Side-chain swaps in a minibinder against a bacterial ankyrin repeat protein

A surface that mixes aromatic rings with long, charged side chains poses a chemical problem. Covering nonpolar atoms is favorable, but taking water away from polar groups has a cost, and a binder has to balance the two. The site considered here, on a bacterial ankyrin repeat domain-containing protein, is such a surface, and its partner is a 91-residue minibinder. All structures and outcomes below come from computation, and none has been measured.

Target sequence: MTDKKKPLKADLVKQYVRVAHFDLKKVKELVTEEPRLINGTWDWGGGDFETAIGAAGHMGNQAIMNFLLSKGARINIFVAAAMGKLDLVKALLTAYPAQLKAKGPHKLSIMYHAKKGGKLAEPVVAYLESLGVKK

Starting binder sequence: GEFLRRIISLLKKIADVYSVLAGDNAAIVELKFEGKKMTLILREIPEEGITVVTVVNLGYLDPERIMERIAEYGYRVEEDDAYYIIYDHNQ

In silico complex, binder last:
Amino acid sequence: MTDKKKPLKADLVKQYVRVAHFDLKKVKELVTEEPRLINGTWDWGGGDFETAIGAAGHMGNQAIMNFLLSKGARINIFVAAAMGKLDLVKALLTAYPAQLKAKGPHKLSIMYHAKKGGKLAEPVVAYLESLGVKK
Amino acid sequence: GEFLRRIISLLKKIADVYSVLAGDNAAIVELKFEGKKMTLILREIPEEGITVVTVVNLGYLDPERIMERIAEYGYRVEEDDAYYIIYDHNQ
């Protein structure tokens, strides 16, 4: 059993965030072997921090997002938008309207995430458009 | 697909590509260009009946000069807010 108080190796965290963009099988393998990775976050530089679920979010990868949530990953407005969770997006933007301009990983907007969610996220796209968002 | 692989090959011609993690429709490419290290996410997607590759830069460096070099090979390249779009010139 690995010492649970020791920081995870940076290379492992980077690998995990990288594969979370498009490799569900590898994500499952890594999280199963090391559950402490679940909210693993990589600093790409310039303040561009990315969690594994955030990587799946801007890629619109529903299978990876669903798997990570099933293992306790934290959700955010960008992932909620990509998954078409209209009620969550509305709740967050109603409570914190300034978040409409918030940027996710790589400075990608909420609208960008919603558009990558495909048909599932069309209600979120329509909602954001009703608030005056084009991009 | 094939367009994504062509863009990765082109990046290898114009920059020092030292890492590629690729799937069928996406890749993470790490490269050095004009003395600077950059990480790019490439995604091959349909766009109204054509194939495009989107380019998202990670971190703080804008890949504008890399995109200009790609355009010099005859590709149409457009910037849309936080990312670039490369159109397949064979379509």

In the starting model, the binder's first two strands meet a helical part of the target. Binder Ser19 hydrogen-bonds to target Arg18, and binder Glu30 forms salt bridges with target Lys14 and Arg18. Binder Leu21, Ala26 and Ile28 together cover the target's Arg18, Val19, His21 and Phe22. From the third strand, Thr39, Ile41 and Arg43 reach target Trp44, His21 and Met59 respectively, while later binder loops approach target Asp48, Lys103, His106 and Lys107.

Each candidate carries one swap in the binder and is compared with the baseline, the best design so far. At first, that is the starting sequence.

V56H, in a binder loop, is predicted to diminish binding. Valine and histidine both rest against target His106, and elsewhere binder Arg43 gains a hydrogen bond to target His58, so the contacts do not explain the decline. Possibly a larger, more polar ring suits this loop less well than a compact hydrocarbon. Val56 stays.

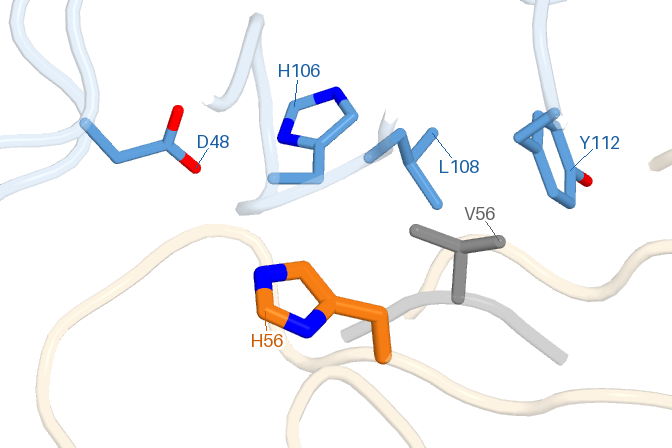
V56H near target Asp48, His106, Leu108 and Tyr112, with the old side chain in gray, the new one in orange and target residues in blue. Dashes in these pictures mark polar contacts in a single prediction; the text goes by what most predictions agree on, which may be fewer bonds.

I28V, on the second strand, gives a poorer predicted binder. Isoleucine lies against target Arg18 and His21, whereas valine, one carbon smaller, only grazes those residues and Phe22. The extra carbon probably supplies the reach needed for close packing, which shows how even a conservative swap can matter. The baseline keeps Ile28.

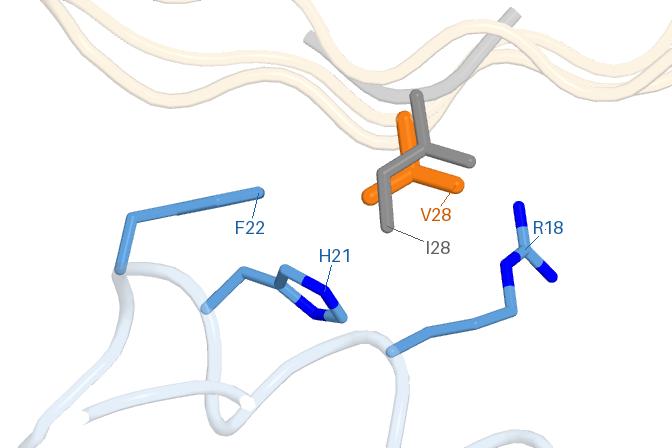
I28V with target Arg18, His21 and Phe22.

With the loop swap A82I, predicted affinity is lower. Alanine touches target Lys107, and isoleucine keeps that contact while extending to Leu108. More contact is therefore no guarantee of a better design. A branched side chain may be awkward for this loop to accommodate, although the contacts show no clear cause. Ala82 is retained.

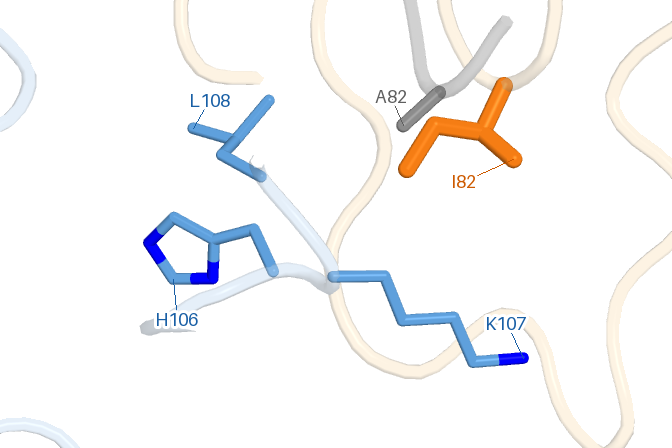
A82I beside target His106, Lys107 and Leu108.

I41M, on the third strand, leaves predicted binding about the same. Methionine preserves the contact with target His21 and adds Met59, while binder Arg43 picks up a hydrogen bond to the backbone of target His58. The cost of ordering a more flexible side chain may offset these additions. The swap is not carried forward.

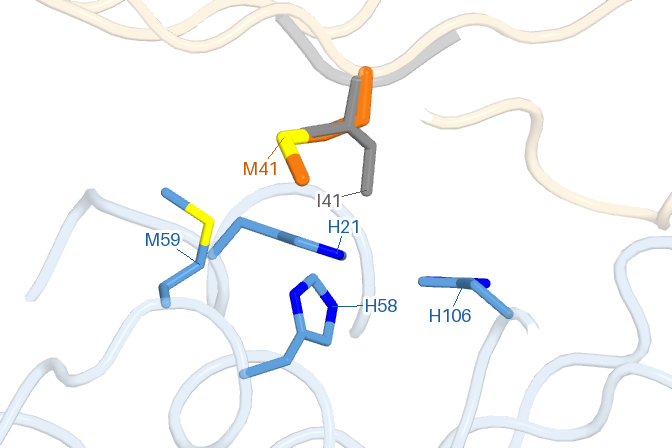
I41M among target His21, His58, Met59 and His106.

R43Q, further along that strand, is predicted to boost binding greatly. Arginine lies against target Met59 and hydrogen-bonds to its backbone, but also brings a positive charge close to target Lys116. Glutamine keeps both interactions with Met59, and its neutral amide forms a hydrogen bond with the lysine. Binder Ile41 also gains contact with target His58. The likely lesson is that a repulsion has become an attraction with nothing useful given up. This candidate becomes the baseline.

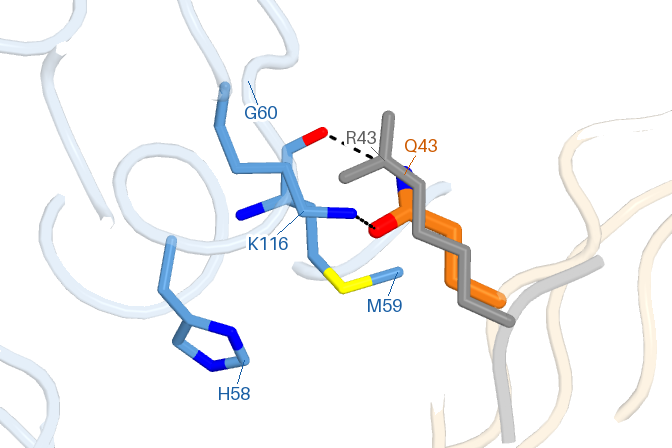
R43Q with target His58, Met59, Gly60 and Lys116.

The loop swap V56P, made on top of R43Q, is expected to enhance affinity. In this baseline valine touches target Trp44 and His106, and proline does the same. The differences lie nearby: the backbone of binder Leu58 gains a hydrogen bond to target Lys107, and binder Thr54 loses contact with target His106. Proline's ring restricts the backbone, so it may hold the loop in a favorable shape while remaining compact and nonpolar. The baseline now carries R43Q/V56P.

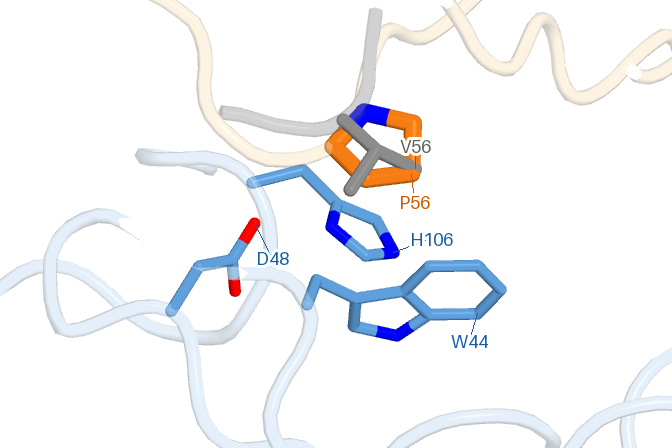
V56P near target Trp44, Asp48 and His106.

V55H, at the adjacent loop position, makes a far poorer predicted binder. Valine only brushes target His106, whereas histidine settles against target Trp44, Gly45 and Asp48. Binder Val53 gains contact with His106, but Pro56 parts from both Trp44 and His106, and binder Thr54 leaves target Leu108. The new ring seems to win its contacts by displacing the surrounding loop, so a swap has to be judged along with its neighbors. Val55 remains.

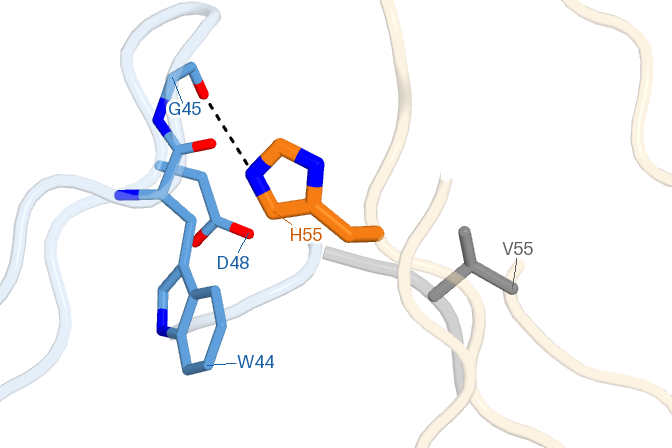
V55H with target Trp44, Gly45 and Asp48.

D80W, on the fifth strand, has little effect on predicted affinity. Aspartate forms a salt bridge with target Lys135, and tryptophan instead leans against the same residue. Lysine offers both a charged tip and a hydrocarbon stem, so one kind of interaction may be standing in for the other. With no clear gain, the baseline keeps Asp80.

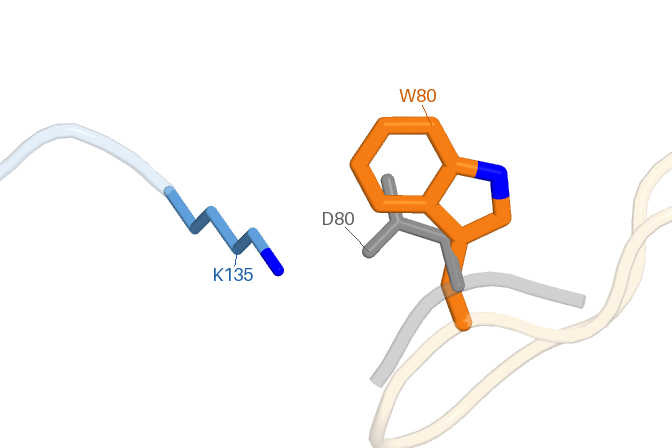
D80W beside target Lys135.

The candidate with E30W, on the second strand, is predicted to bind more weakly. Glutamate pairs with the positive charges of target Lys14 and Arg18. Tryptophan rests against Arg18 but can form neither salt bridge, and the hydrogen bond from binder Ser19 to that arginine also disappears. Aromatic contact appears to be an inadequate substitute for negative charge here, and the swap is set aside.

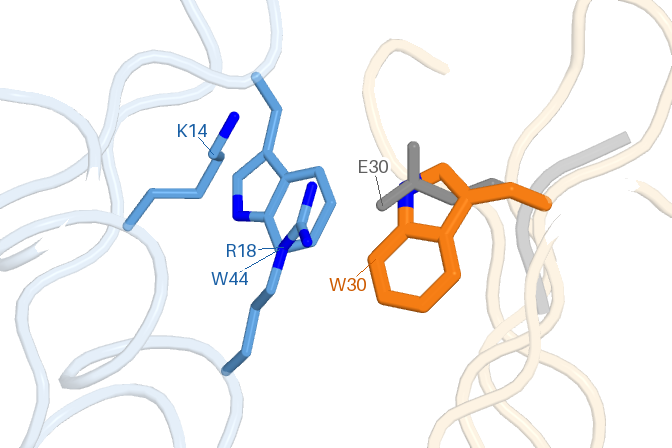
E30W with target Lys14, Arg18 and Trp44.

Q43I, on the third strand, is expected to reduce affinity sharply. Isoleucine still touches target Met59, but its side chain cannot hydrogen-bond to that residue's backbone or to target Lys116. Packing shifts too: binder Ile41, Thr54 and Pro56 lose target His58, Leu108 and His106 respectively, while binder Val53 and Val55 move against His106, with Val55 also reaching Trp44. Since isoleucine and glutamine are both neutral, avoiding positive charge seems to be only part of the requirement, with hydrogen bonding probably important as well. Gln43 stays.

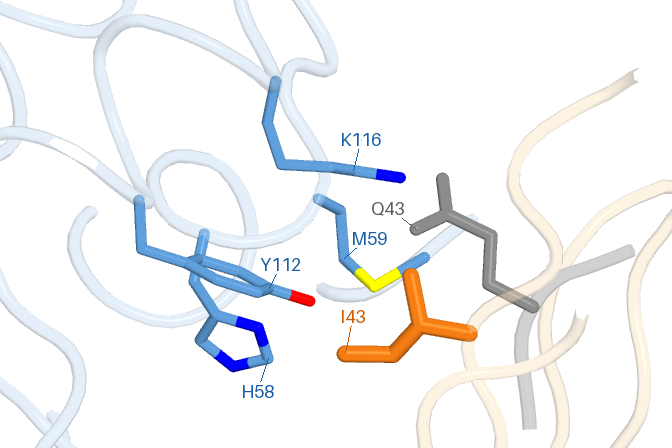
Q43I among target His58, Met59, Tyr112 and Lys116.

Predicted binding is essentially unchanged by Y83F, on the sixth strand. Either ring sits against target Tyr112. The swap removes only a hydroxyl group, which suggests that this group contributes little to the interface. The baseline retains Tyr83.

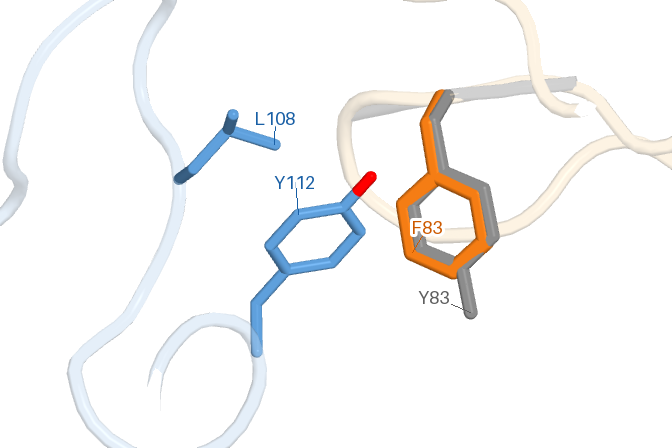
Y83F near target Leu108 and Tyr112.

E30I, on the second strand, is predicted to diminish binding. The salt bridges to target Lys14 and Arg18 give way to a glancing contact with Arg18, although binder Ile28 gains contact with target Phe22. Both an aromatic and an aliphatic replacement have now fallen short, which points to the missing carboxylate as the common cause. Glu30 is kept.

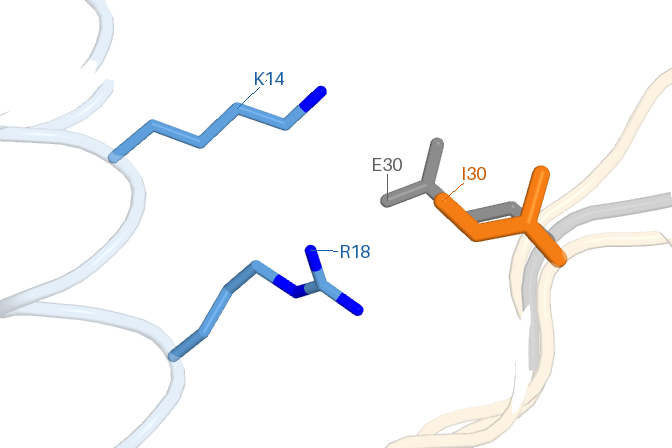
E30I with target Lys14 and Arg18.

T54S, on the fourth strand, yields a comparable predicted binder. Threonine touches target Leu108, while serine, lacking the methyl group, meets target His106 instead. Binder Tyr83 takes up contact with Leu108, so the packing appears to be redistributed with little net cost. The baseline does not change.

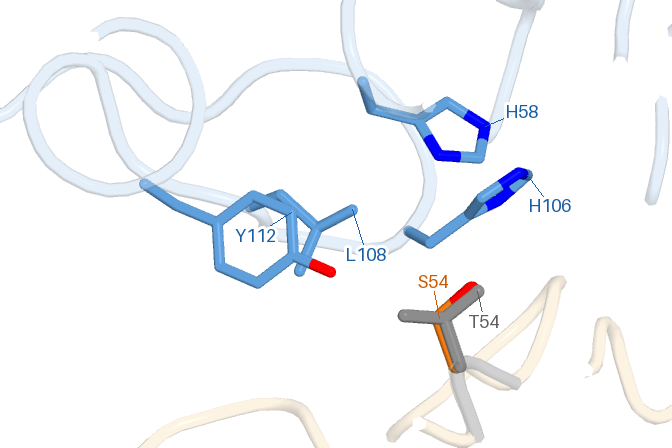
T54S among target His58, His106, Leu108 and Tyr112.

With the loop swap L58Q, predicted affinity holds roughly steady. Leu58 hydrogen-bonds to target Lys107 through its backbone. Gln58 lacks that bond and only skims target His106, but binder Asn57 now lies against target Trp44 and hydrogen-bonds to its backbone. These changes may cancel out, and Leu58 stays.

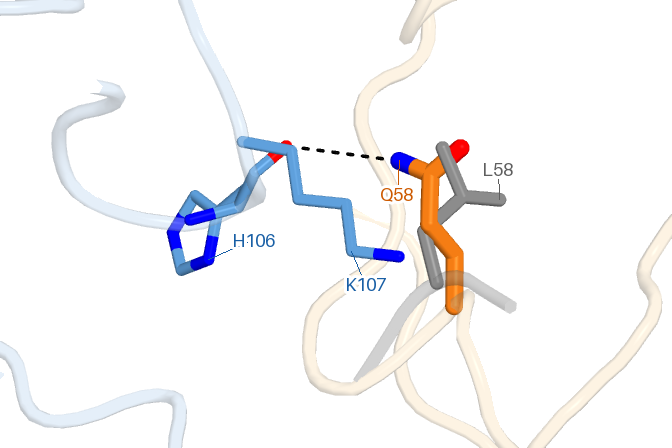
L58Q beside target His106 and Lys107.

N57P, in the same loop, lowers predicted affinity. Asparagine touches target Gly45 and makes a backbone hydrogen bond to target Asp48, whereas proline sits against target His106 and Lys107. Binder Pro56 loses Trp44 and His106, and Thr54 loses Leu108. New contacts from binder Val53 to His106 and Leu108, and from binder Ile28 to Phe22, apparently do not compensate. Proline has no backbone NH to donate and permits few conformations, either of which could unseat the loop at this position. The swap is dropped.

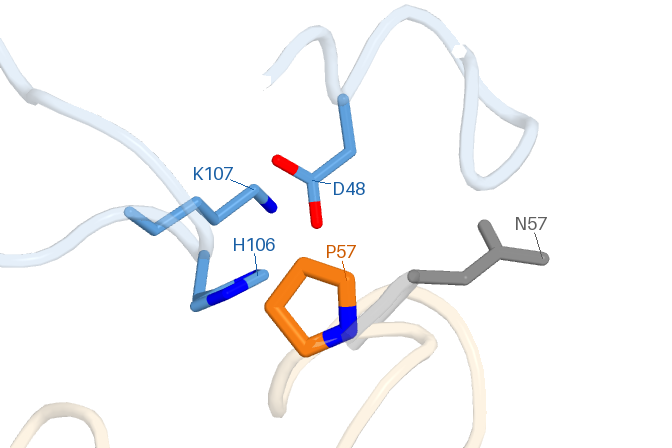
N57P with target Asp48, His106 and Lys107, the old binder laid onto the new pose.

I41V, on the third strand, is predicted to bind about as tightly as the baseline. Isoleucine here contacts target His21, His58 and His106. Valine keeps His21 and exchanges the others for Met59. Together with the earlier methionine candidate, this suggests a position that accepts several nonpolar shapes, all of which reach His21. Ile41 is retained.

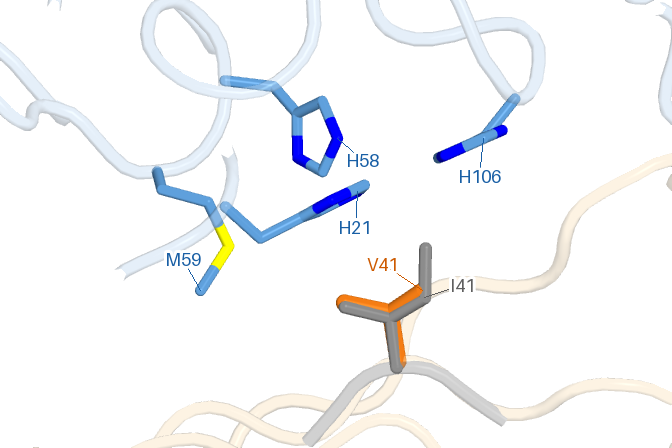
I41V among target His21, His58, Met59 and His106.

A27E, on the second strand, is predicted to diminish binding severely. Alanine makes only slight contact with target Phe22, and with glutamate the binder can no longer be placed reliably on the target, so there are no new contacts to interpret. A longer, charged side chain might be hard to fit near that aromatic ring, or might disturb the binder's own fold, but both ideas are conjecture. Ala27 remains.

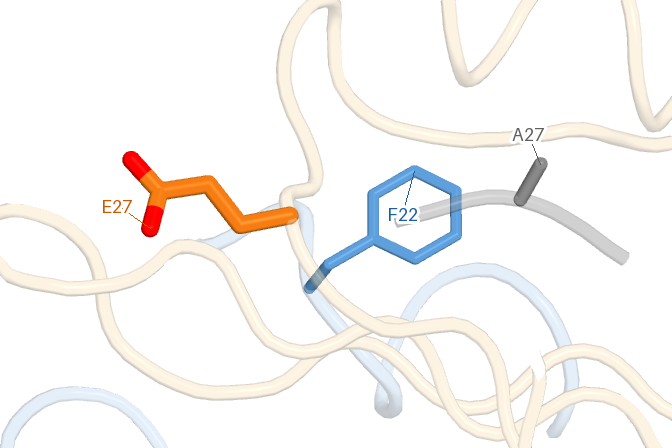
A27E near target Phe22, the variant laid onto the earlier design's pose.

The loop swap L58R makes no appreciable difference to predicted affinity. The backbone hydrogen bond to target Lys107 is lost, and arginine finds no consistent partner on the target. Glutamine also gave up this bond without a clear penalty, so the bond alone is unlikely to explain the earlier benefit of V56P. The baseline keeps Leu58.

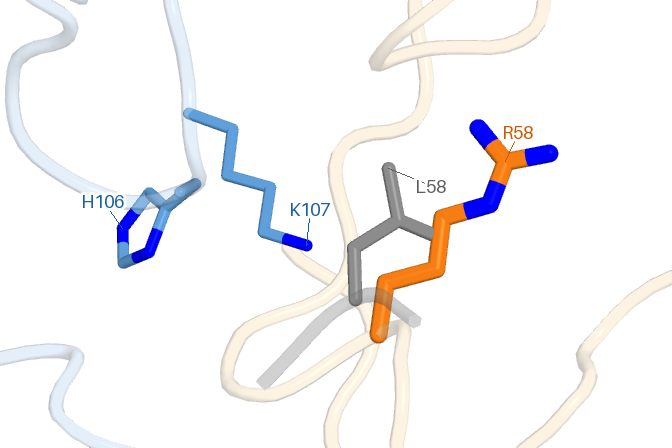
L58R beside target His106 and Lys107.

The best design of the series is R43Q/V56P. It is a far better predicted binder than the starting design, and its interface is modelled with confidence.

Final binder sequence: GEFLRRIISLLKKIADVYSVLAGDNAAIVELKFEGKKMTLILQEIPEEGITVVTVPNLGYLDPERIMERIAEYGYRVEEDDAYYIIYDHNQ

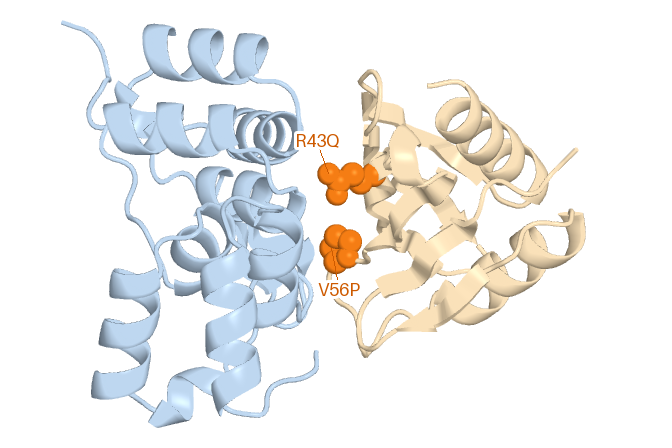
The whole final complex, with the target in pale blue, the binder in pale orange and the side chains changed by R43Q/V56P as orange spheres.

For this target, the predictions favor a binder that answers each basic patch with suitable chemistry. Binder position 43 does best with glutamine, a neutral side chain able to hydrogen-bond to both the target's Met59 backbone and Lys116. Position 30 favors a negative charge facing target Lys14 and Arg18. Nearby, position 28 benefits from the full reach of isoleucine toward target Arg18 and His21. In the loop, the preferred arrangement has proline at 56 against target Trp44 and His106, flanked by valine at 55 and by asparagine at 57, whose backbone bonds to target Asp48. Binder Ser19, Leu21, Ala26, Thr39 and Asp81 also line the modelled interface, but their preferences are untested. Positions 41, 54, 58, 80 and 83 tolerate the swaps tried without a clear gain.

The predictions disfavor a positive or purely nonpolar side chain at binder position 43, hydrophobic replacements for Glu30, and a shorter side chain at 28. They also argue against histidine at 55 or 56 and proline at 57, and they prefer a small alanine to glutamate at 27 and to isoleucine at 82.